# Shaping an antibody Fv against a DUF2795 protein

The target, a DUF2795 domain-containing protein from Paraburkholderia: MAIVRIALKTQEKTHMSQHPAHSQDQRHPGQPNPADIQKALAGIDYPTTREKLAAKARQNHANTDIVDLIERLPDHNYDSPAAVSKQISRTQ

The starting Fv: VH: QVQLVQSGAEVRKPGASTKVSCKASGYTFTTDAIHWVRQAPGQGLEWMGIIWPDDGSTTYAQKLQGRVTMTRDTSTSTVYMELSSLRSEDTAVYYCARELEDETLFVFALAYWGQGTLVTVSS VL: QSVLTQPSSVSGTPGQRVTISCSGSSSNIGSNTVNWYQQLPGTAPKLLIYGDNNRPSGVPDRFSGSKSGTSASLAISGLQSEDEADYYCAASNIFSLSSVFGGGTKLTVL

The predicted pose of the binder on its target:
């Protein structure tokens, strides 16, 4: 039962993210609102790490989609907001 | 402190290319992204693209994709914006700008600006 | 044609409060934060407001930003003659790594 649900969820996400027709007006499941990511990370001190970014998001009461996105970032030092935004765009 | 100093004004013919430089100082060059923004005479601001100097990654405005190239030289702390196949509507002041550090996350809040470079495209 | 719509001009007298609107859509202002820039004649733009309502160091608190739905607003209270400038809103999308400016508003201080 769980294996079938996981496979269907993965299949739907793949079809929505890659199919040309979905680029017109369809929503991207699991993609957080960019403004909410900014609020989640407000007050972070640079340089920072993935662990500190995730902790700040939790302190700011970010929803689980945002924390999950942050935890998928590369685990290295982030010296500026620009370094974080580059990796966020690559992780979508 | 943070300074962005741009190359001088240029005059080009239609069909040519232009390459504007932006030398950064007062911070560690590779830690922050540089944006390019242009402004045609009497017109508003138009975002052109962004370059991350650490690895040279770029993203360009869709309108300019295929005509714009941004590069950097880490040994001189300089970024370059090259625009090819110039037309009269490319006449503008071209600005480089750097994002605000430590105050903003993800908003391309451009806190530091170069002085601007006028590029005139005329026959 | 700008994706973000601003009035072409607004005016006020010294001491008054003026507002400059920035209208967009759910895909720009509705999903992203808004920055504001002041451009004095003959100069580069200056960051005035970022992240909808934050002021960088050195910007007086008589400048304020707000956002509701798909619209943003810049308010200038205690209007001064040196506030005469062009004002631009901008919205940025971190996922597409793109930014867009409004068409600009010329503020005249009468």
């Amino acid at each position: 039962m769980a294996i079938v649900r996981i496979a269907l969820k993965t299949q739907e996400k793949t079809h929505m993210s890659q199919h040309p027709a979905h680029s017109q007006d369809q929503r991207h499941p699991g993609q957080p609102n960019p403004a909410d990511i900014q609020k989640a990370l407000a007050g972070i001190d640079y340089p920072t790490t993935r662990e500190k970014l995730a902790a700040k998001a939790r302190q700011n009461h970010a929803n689980t989609d945002i924390v999950d996105l942050i935890e998928r970032l590369p685990d290295h030092n982030y010296d500026s907001p620009a370094a974080v935004s580059k990796q966020i765009s690559r992780t979508q | 402190q943070v300074q962005l100093v741009q190359s001088g004004a240029e005059v080009r013919k239609p069909g040519a290319s232009t390459k504007v430089s932006c030398k950064a100082s007062g911070y560690t060059f590779t830690t922050d992204a540089i944006h390019w923004v242009r402004q045609a005479p009497g017109q508003g601001l138009e975002w052109m693209g962004i370059i991350w100097p650490d690895d040279g990654s770029t993203t360009y405005a869709q309108k300019l994709q295929g005509r714009v190239t941004m590069t950097r030289d880490t040994s001189t702390s300089t970024v370059y914006m090259e625009l090819s196949s110039l037309r009269s509507e490319d006449t503008a002041v071209y600005y480089c700008a750097r994002e605000l550090e430590d105050e903003t996350l993800f908003v391309f809040a451009l806190a530091y600006w170069g002085q601007g470079t006028l590029v005139t495209v005329s026959s | 044609q700008s994706v973000l719509t601003q009035p072409s001009s607004v005016s006020g007298t010294p001491g008054q409060r003026v507002t400059i609107s920035c209208s967009g859509s759910s895909s720009n202002i509705g999903s992203n934060t808004v920055n504001w820039y002041q451009q004095l004649p003959g100069t580069a733009p200056k960051l005035l407001i970022y992240g909808d309502n934050n002021r960088p160091s050195g910007v007086p608190d008589r400048f304020s930003g707000s956002k509701s739905g798909t619209s943003a607003s810049l308010a200038i209270s205690g209007l001064q003659s040196e506030d005469e400038a062009d004002y631009y809103c901008a919205a940025s999308n971190i996922f597409s790594l793109s930014s867009v400016f409004g068409g600009g508003t010329k503020l005249t201080v009468l």

HC and LC mark the binder's heavy and light chains, each numbered sequentially. All structures and binding outcomes here are computed predictions, with no assay behind them.

At the starting site, HC Leu105, HC Phe106, LC Ile94 and LC Phe95 cover a largely hydrophobic helical patch that includes target Pro34, Ile37, Leu41 and Ile88. Nearby, HC Asp54 and Asp55 form salt bridges with target Lys86. Each mutant is built on the template, the best design so far.

## The helical patch and its rim

Q: If we change HC aspartate 55 to tryptophan, LC isoleucine 94 to serine and LC leucine 97 to glutamine, does the binder hold on differently?

A: Yes, it is predicted to lose hold. HC Asp55 pairs with target Lys86 and Arg90, LC Ile94 lies against target Pro34, Ser85 and Ile88, and LC Leu97 meets target Ser89. The mutant cannot be placed reliably, perhaps because it gives up both charge and hydrophobic surface.

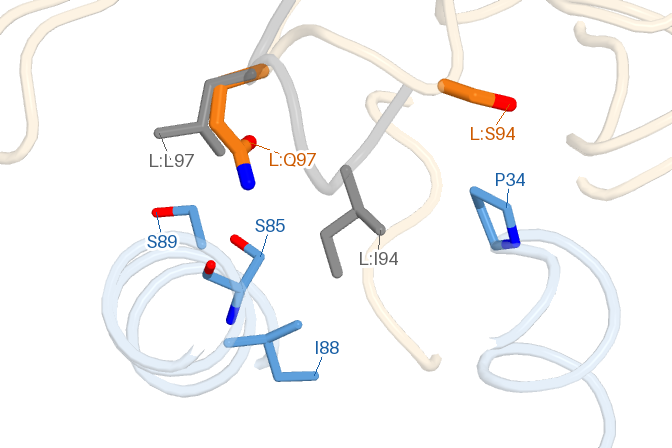
LC leucine 97 to glutamine and isoleucine 94 to serine on the earlier pose, with old side chains gray, new ones orange, and target Pro34, Ile88 and Ser89 blue. Each close-up shows one of several predicted models, with close polar atoms joined by dashes; the text follows the consensus of the predictions, so the two can differ.

Q: Would HC aspartate 102 to glutamate and LC threonine 33 to valine strengthen the grip?

A: No, the predicted grip weakens. HC Asp102 only grazes target Tyr46 and Pro81, as LC Thr33 does target Gln38. Such faint contacts leave the loss unexplained.

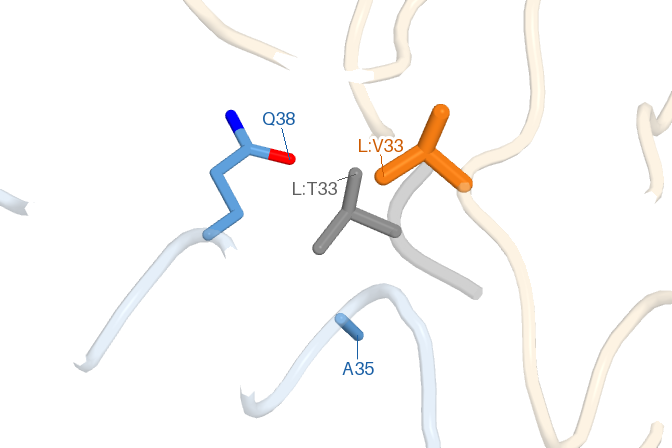
LC threonine 33 to valine, near target Ala35 and Gln38.

Q: With LC threonine 33 to valine and LC serine 96 to threonine, which way does binding move?

A: Downward, in the prediction. LC Ser96 has no lasting target contact. Both mutants carrying LC Val33 lack a reliable pose, so the threonine hydroxyl may matter, though that change is never tested alone.

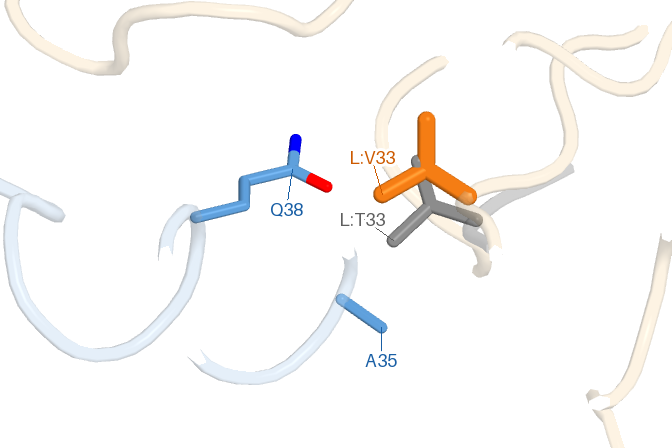
LC threonine 33 to valine on the earlier pose, near target Ala35 and Gln38.

Q: After HC aspartate 55 to glycine, HC glutamate 99 to isoleucine and HC phenylalanine 106 to glycine, does the Fv bind more or less avidly?

A: Less avidly, by prediction, and its placement is uncertain. HC Phe106 nestles among target Ile37, Leu41, Val84 and Ile88, where glycine probably leaves a hollow. The acids at HC 55 and HC 99, the latter skimming target Ala82, also disappear.

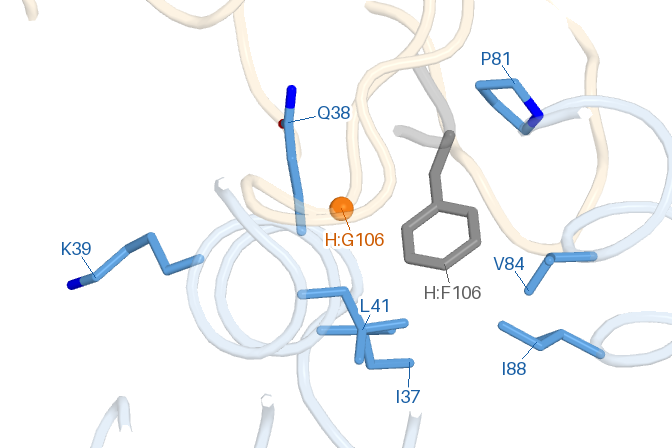
HC phenylalanine 106 to glycine on the earlier pose, among target Ile37, Leu41, Val84 and Ile88.

Q: If we change HC threonine 31 to serine, LC asparagine 32 to tryptophan and LC threonine 33 to histidine, does the hold differ?

A: Yes, the modelled hold loosens, with no dependable pose. In the template, HC Thr31 rests on target Asp79, LC Asn32 on target Pro34, and LC Thr33 brushes target Gln38. Adjacent new rings may crowd this edge.

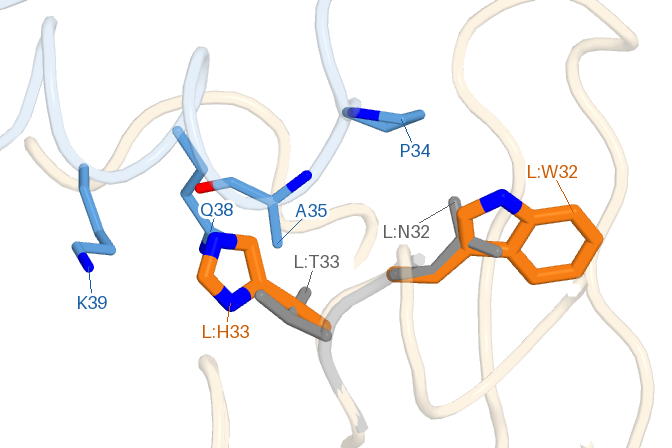
LC threonine 33 to histidine and asparagine 32 to tryptophan on the earlier pose, near target Pro34 and Gln38.

Q: Would HC aspartate 32 to leucine and LC leucine 97 to isoleucine tighten the grip?

A: No, it is predicted to weaken, and the pose is unresolved. HC Asp32 lightly touches target Ser80 and Ala82. At LC 97, isoleucine branches closer to the backbone than leucine and may fit poorly against target Ser89.

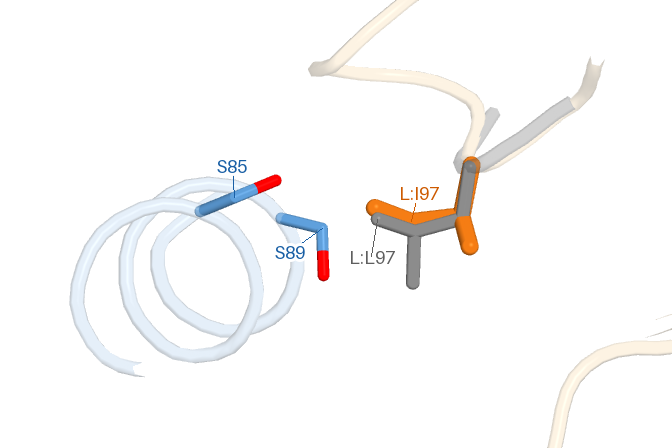
LC leucine 97 to isoleucine, beside target Ser85 and Ser89.

Q: With HC aspartate 32 to tyrosine, HC glutamate 99 to aspartate and HC leucine 100 to isoleucine, which way does binding move?

A: Neither way: predicted binding is about the same, so the template stays. None of the new side chains steadily engages the target. In a shifted pose, LC Asn93 gains a hydrogen bond to target Pro32 while LC Ser31 loses its bond to target Ala35, possibly an even trade.

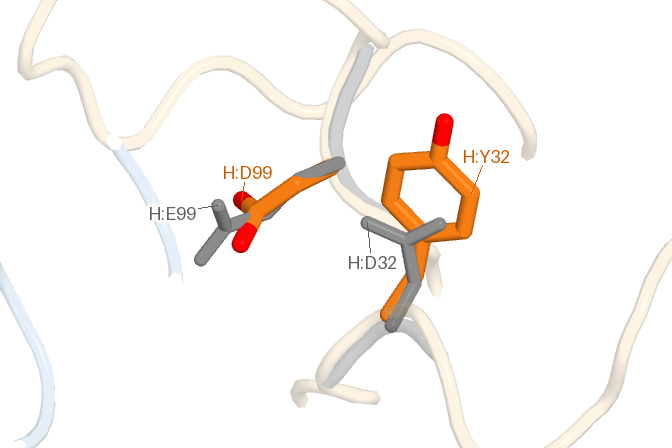
HC aspartate 32 to tyrosine and glutamate 99 to aspartate, with the old binder on the new pose and no target residue close enough to draw.

## In and around the CDR3 loops

Q: After HC leucine 100 to methionine and LC glycine 51 to lysine, is binding more or less avid?

A: Less avid, the prediction suggests. Neither original residue keeps contact with the target, and the mutant has no trustworthy pose, so the cause is unclear.

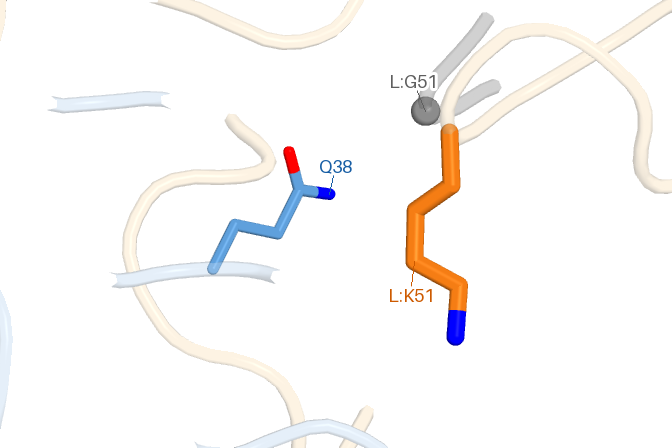
LC glycine 51 to lysine on the earlier pose, near target Gln38.

Q: If we change LC asparagine 93 to serine, LC isoleucine 94 to threonine and LC leucine 97 to phenylalanine, does the binder hold on differently?

A: Yes, it is expected to lose hold, and no clear pose emerges. LC Asn93 only skims target Pro34. Threonine at LC 94 offers target Ile88 less hydrophobic surface, and phenylalanine may be too bulky beside target Ser89.

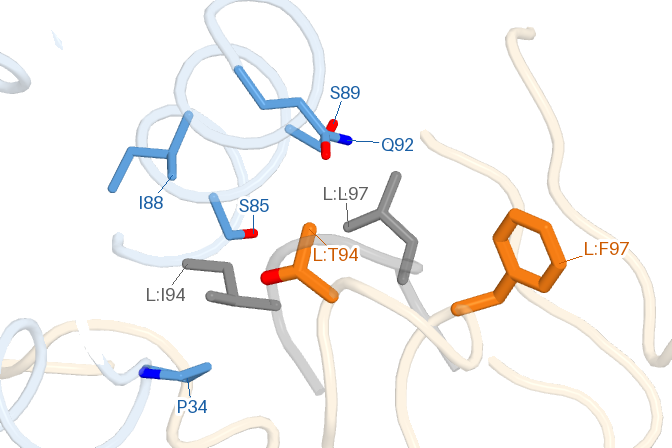
LC isoleucine 94 to threonine and leucine 97 to phenylalanine on the earlier pose, near target Pro34, Ile88 and Ser89.

Q: Would HC aspartate 55 to serine, HC aspartate 102 to serine and HC phenylalanine 106 to leucine strengthen the grip?

A: No, the computed grip weakens and the pose is uncertain. HC Asp102 has little contact to lose. More plausibly, HC Ser55 cannot replace the salt bridges, or HC Leu106 underfills the space by target Ile37 and Ile88.

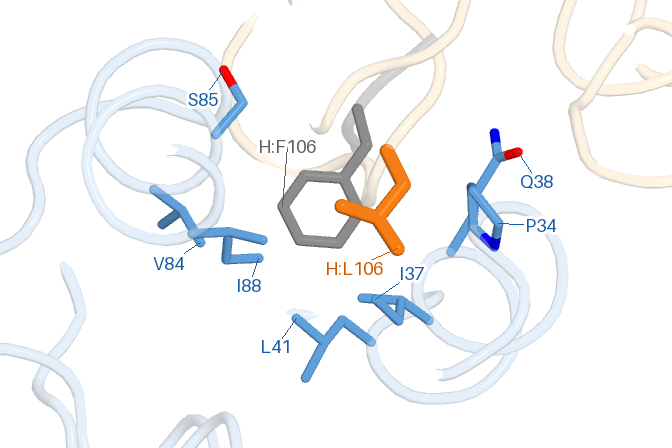
HC phenylalanine 106 to leucine on the earlier pose, among target Ile37, Leu41 and Ile88.

Q: With HC aspartate 32 to leucine and LC leucine 97 to alanine, which way does binding move?

A: Sharply upward, by prediction, and this mutant becomes the template. HC Leu32 just brushes target Ala82, and LC 97 goes from packing against target Ser89 to grazing it. The pose shifts, costing LC Ser31 its hydrogen bond to target Ala35. The earlier mutant with HC Leu32 and LC Ile97 differs only at LC 97, so alanine makes the difference between them. Its small size may let the Fv settle better, though no new contact shows this.

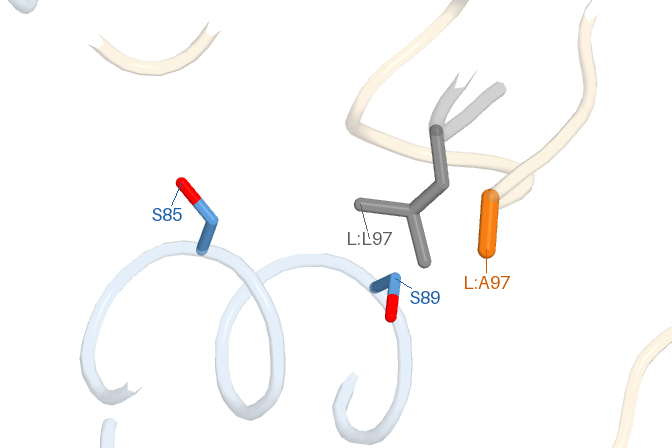
LC leucine 97 to alanine, beside target Ser85 and Ser89.

## CDR-L1, CDR-H2 and the loops between

Q: After HC aspartate 55 to glutamate, HC aspartate 102 to glycine and LC asparagine 32 to phenylalanine, does the Fv bind more or less avidly?

A: More avidly, by prediction, and all three changes join the template. Where LC Asn32 now only grazes target Pro34, phenylalanine lays its flat ring against target Gln26, Arg27 and Pro34. HC Glu55 keeps the salt bridge to target Lys86, and HC 102 still skims target Pro81. As the pose shifts, framework HC Tyr60 and Gln62 hydrogen-bond to target Gln24. Engaging this target loop probably helps, but no single change can be credited.

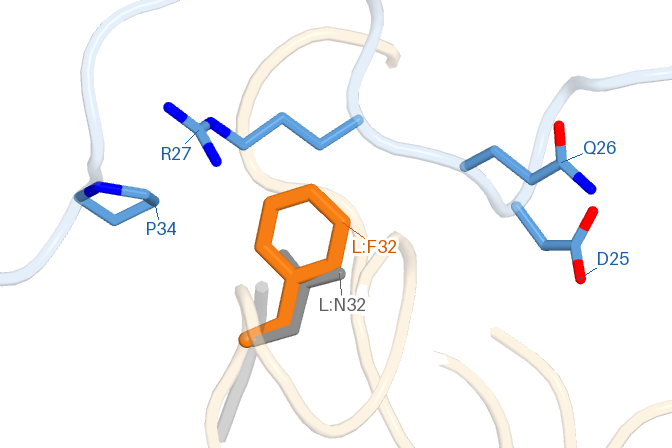
LC asparagine 32 to phenylalanine, with the old binder on the new pose, near target Gln26, Arg27 and Pro34.

Q: If we change HC glycine 102 to glutamate, LC phenylalanine 32 to serine and LC asparagine 54 to lysine, does the hold differ?

A: Yes, the predicted hold is far weaker. Little LC Ser32 loses the ring's contacts, a likely cause, while HC Glu102 hardly meets the target and LC 54 remains unengaged. The pose moves, separating HC Glu55 from target Lys86 and HC Tyr60 from target Gln24.

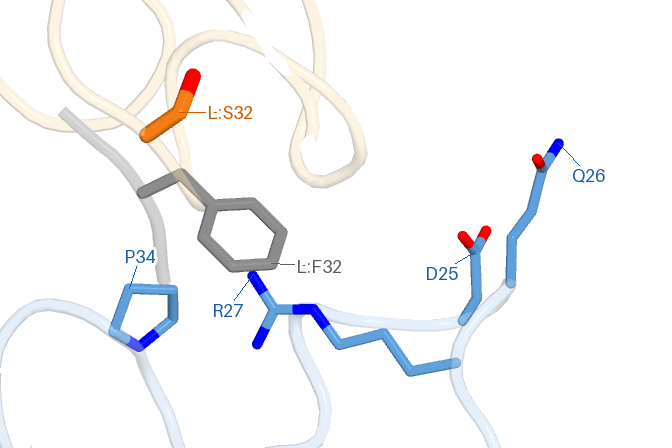
LC phenylalanine 32 to serine, near target Gln26, Arg27 and Pro34.

Q: Would HC serine 57 to lysine, HC leucine 105 to methionine and LC phenylalanine 32 to tyrosine tighten the grip?

A: No, the modelled grip weakens greatly. LC Tyr32 retains only target Pro34, and HC Met105 trades target Leu41 for Ser85. HC Lys57 gains a hydrogen bond to the backbone of target Arg90, but in the shifted pose HC Thr59 releases that arginine and HC Glu55 turns to it from target Lys86. The new polar contacts apparently fail to compensate.

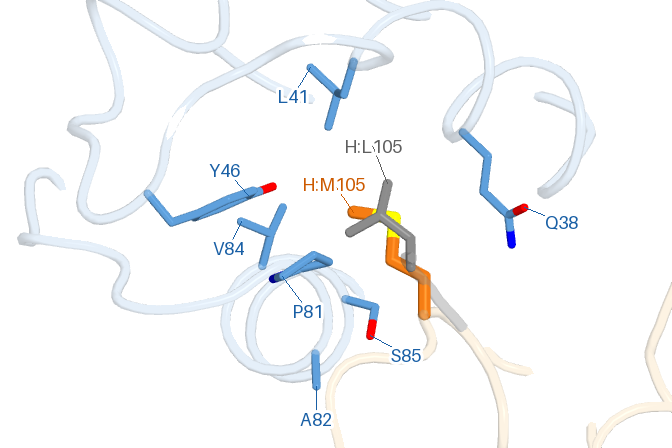
HC leucine 105 to methionine, among target Gln38, Leu41, Pro81 and Val84.

Q: With HC serine 57 to leucine and LC phenylalanine 32 to leucine, which way does binding move?

A: Steeply downward, in the prediction. LC Leu32 keeps target Pro34 but misses Gln26 and Arg27, suggesting that hydrophobicity alone is insufficient. HC 57 goes from brushing target Arg90 to lying against Lys86, while HC Trp52 and Thr59 lose target Arg90.

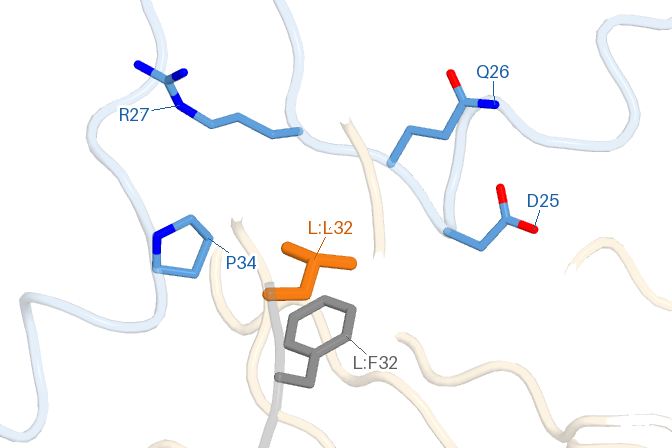
LC phenylalanine 32 to leucine, near target Gln26, Arg27 and Pro34.

Q: After HC threonine 59 to serine, LC phenylalanine 32 to tyrosine and LC phenylalanine 95 to tyrosine, is binding more or less avid?

A: Far less avid, as computed. HC Ser59 drops the hydrogen bond to target Arg90, and LC Tyr32 again keeps only target Pro34. LC Tyr95 bonds to the backbone of target Pro32 and reaches Leu69, but leaves Arg27, Pro34 and Ile37. The framework bonds to target Gln24 also break. The added hydroxyls may push the rings out of their snug positions.

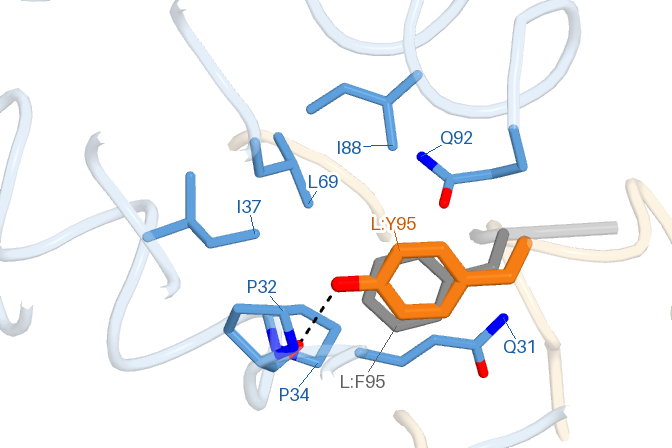
LC phenylalanine 95 to tyrosine, among target Pro32, Ile37, Leu69 and Ile88.

Q: If we change HC phenylalanine 106 to histidine and LC asparagine 93 to threonine, does the binder hold on differently?

A: Yes, it is predicted to hold far worse, with no reliable pose. HC Phe106 sits against target Pro34, Ile37, Ser85 and Ile88, a setting probably too hydrophobic for histidine. LC Asn93 hydrogen-bonds to the backbone of target Gln24 and Gln26, which the shorter threonine may not reach.

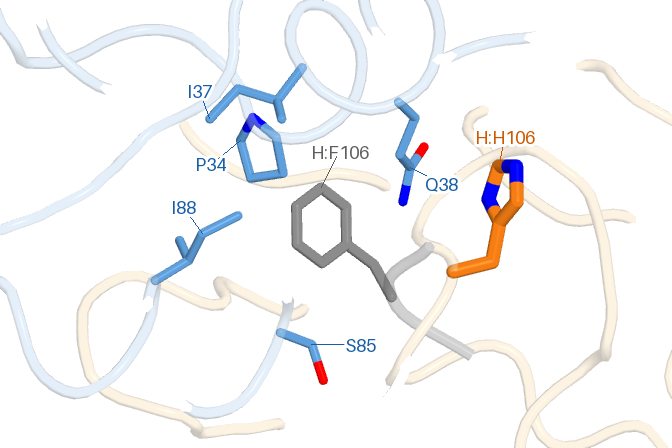
HC phenylalanine 106 to histidine, among target Pro34, Ile37 and Ile88.

## The whole interface

The best design overall: VH: QVQLVQSGAEVRKPGASTKVSCKASGYTFTTLAIHWVRQAPGQGLEWMGIIWPDEGSTTYAQKLQGRVTMTRDTSTSTVYMELSSLRSEDTAVYYCARELEGETLFVFALAYWGQGTLVTVSS VL: QSVLTQPSSVSGTPGQRVTISCSGSSSNIGSFTVNWYQQLPGTAPKLLIYGDNNRPSGVPDRFSGSKSGTSASLAISGLQSEDEADYYCAASNIFSASSVFGGGTKLTVL

It carries HC Leu32, Glu55 and Gly102 with LC Phe32 and Ala97. It is predicted to bind far better than the start, with moderate confidence in the modelled interface.

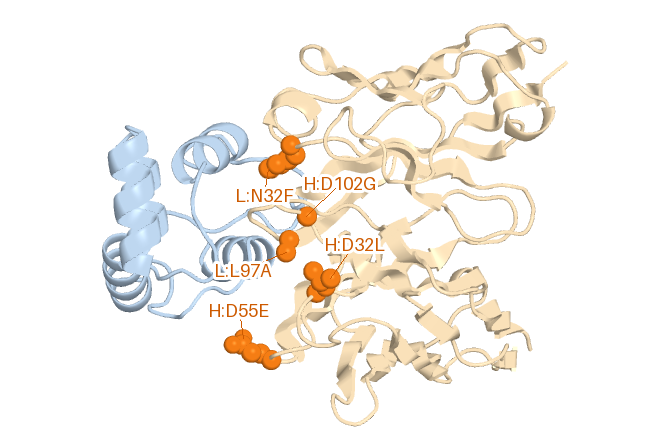
The final complex, with the target pale blue, the binder pale orange and side chains that differ from the start as orange spheres.

The predictions favor hydrophobic side chains on the target's helices: HC Leu105 and Phe106, and LC Ile94 and Phe95, with a small alanine alongside at LC 97. They favor acids at HC 54 and 55 facing target Lys86, with HC Trp52 and Thr59 meeting target Arg90. Along the target loop from Gln24 to Arg27, they favor phenylalanine at LC 32 and a hydrogen-bonding asparagine at LC 93.

They disfavor shrinking the hydrophobic residues or making them more polar, removing the HC 55 charge, enlarging LC Ala97, and replacing LC Phe32, even with tyrosine. Because every mutant combines changes, most of these preferences remain inferences.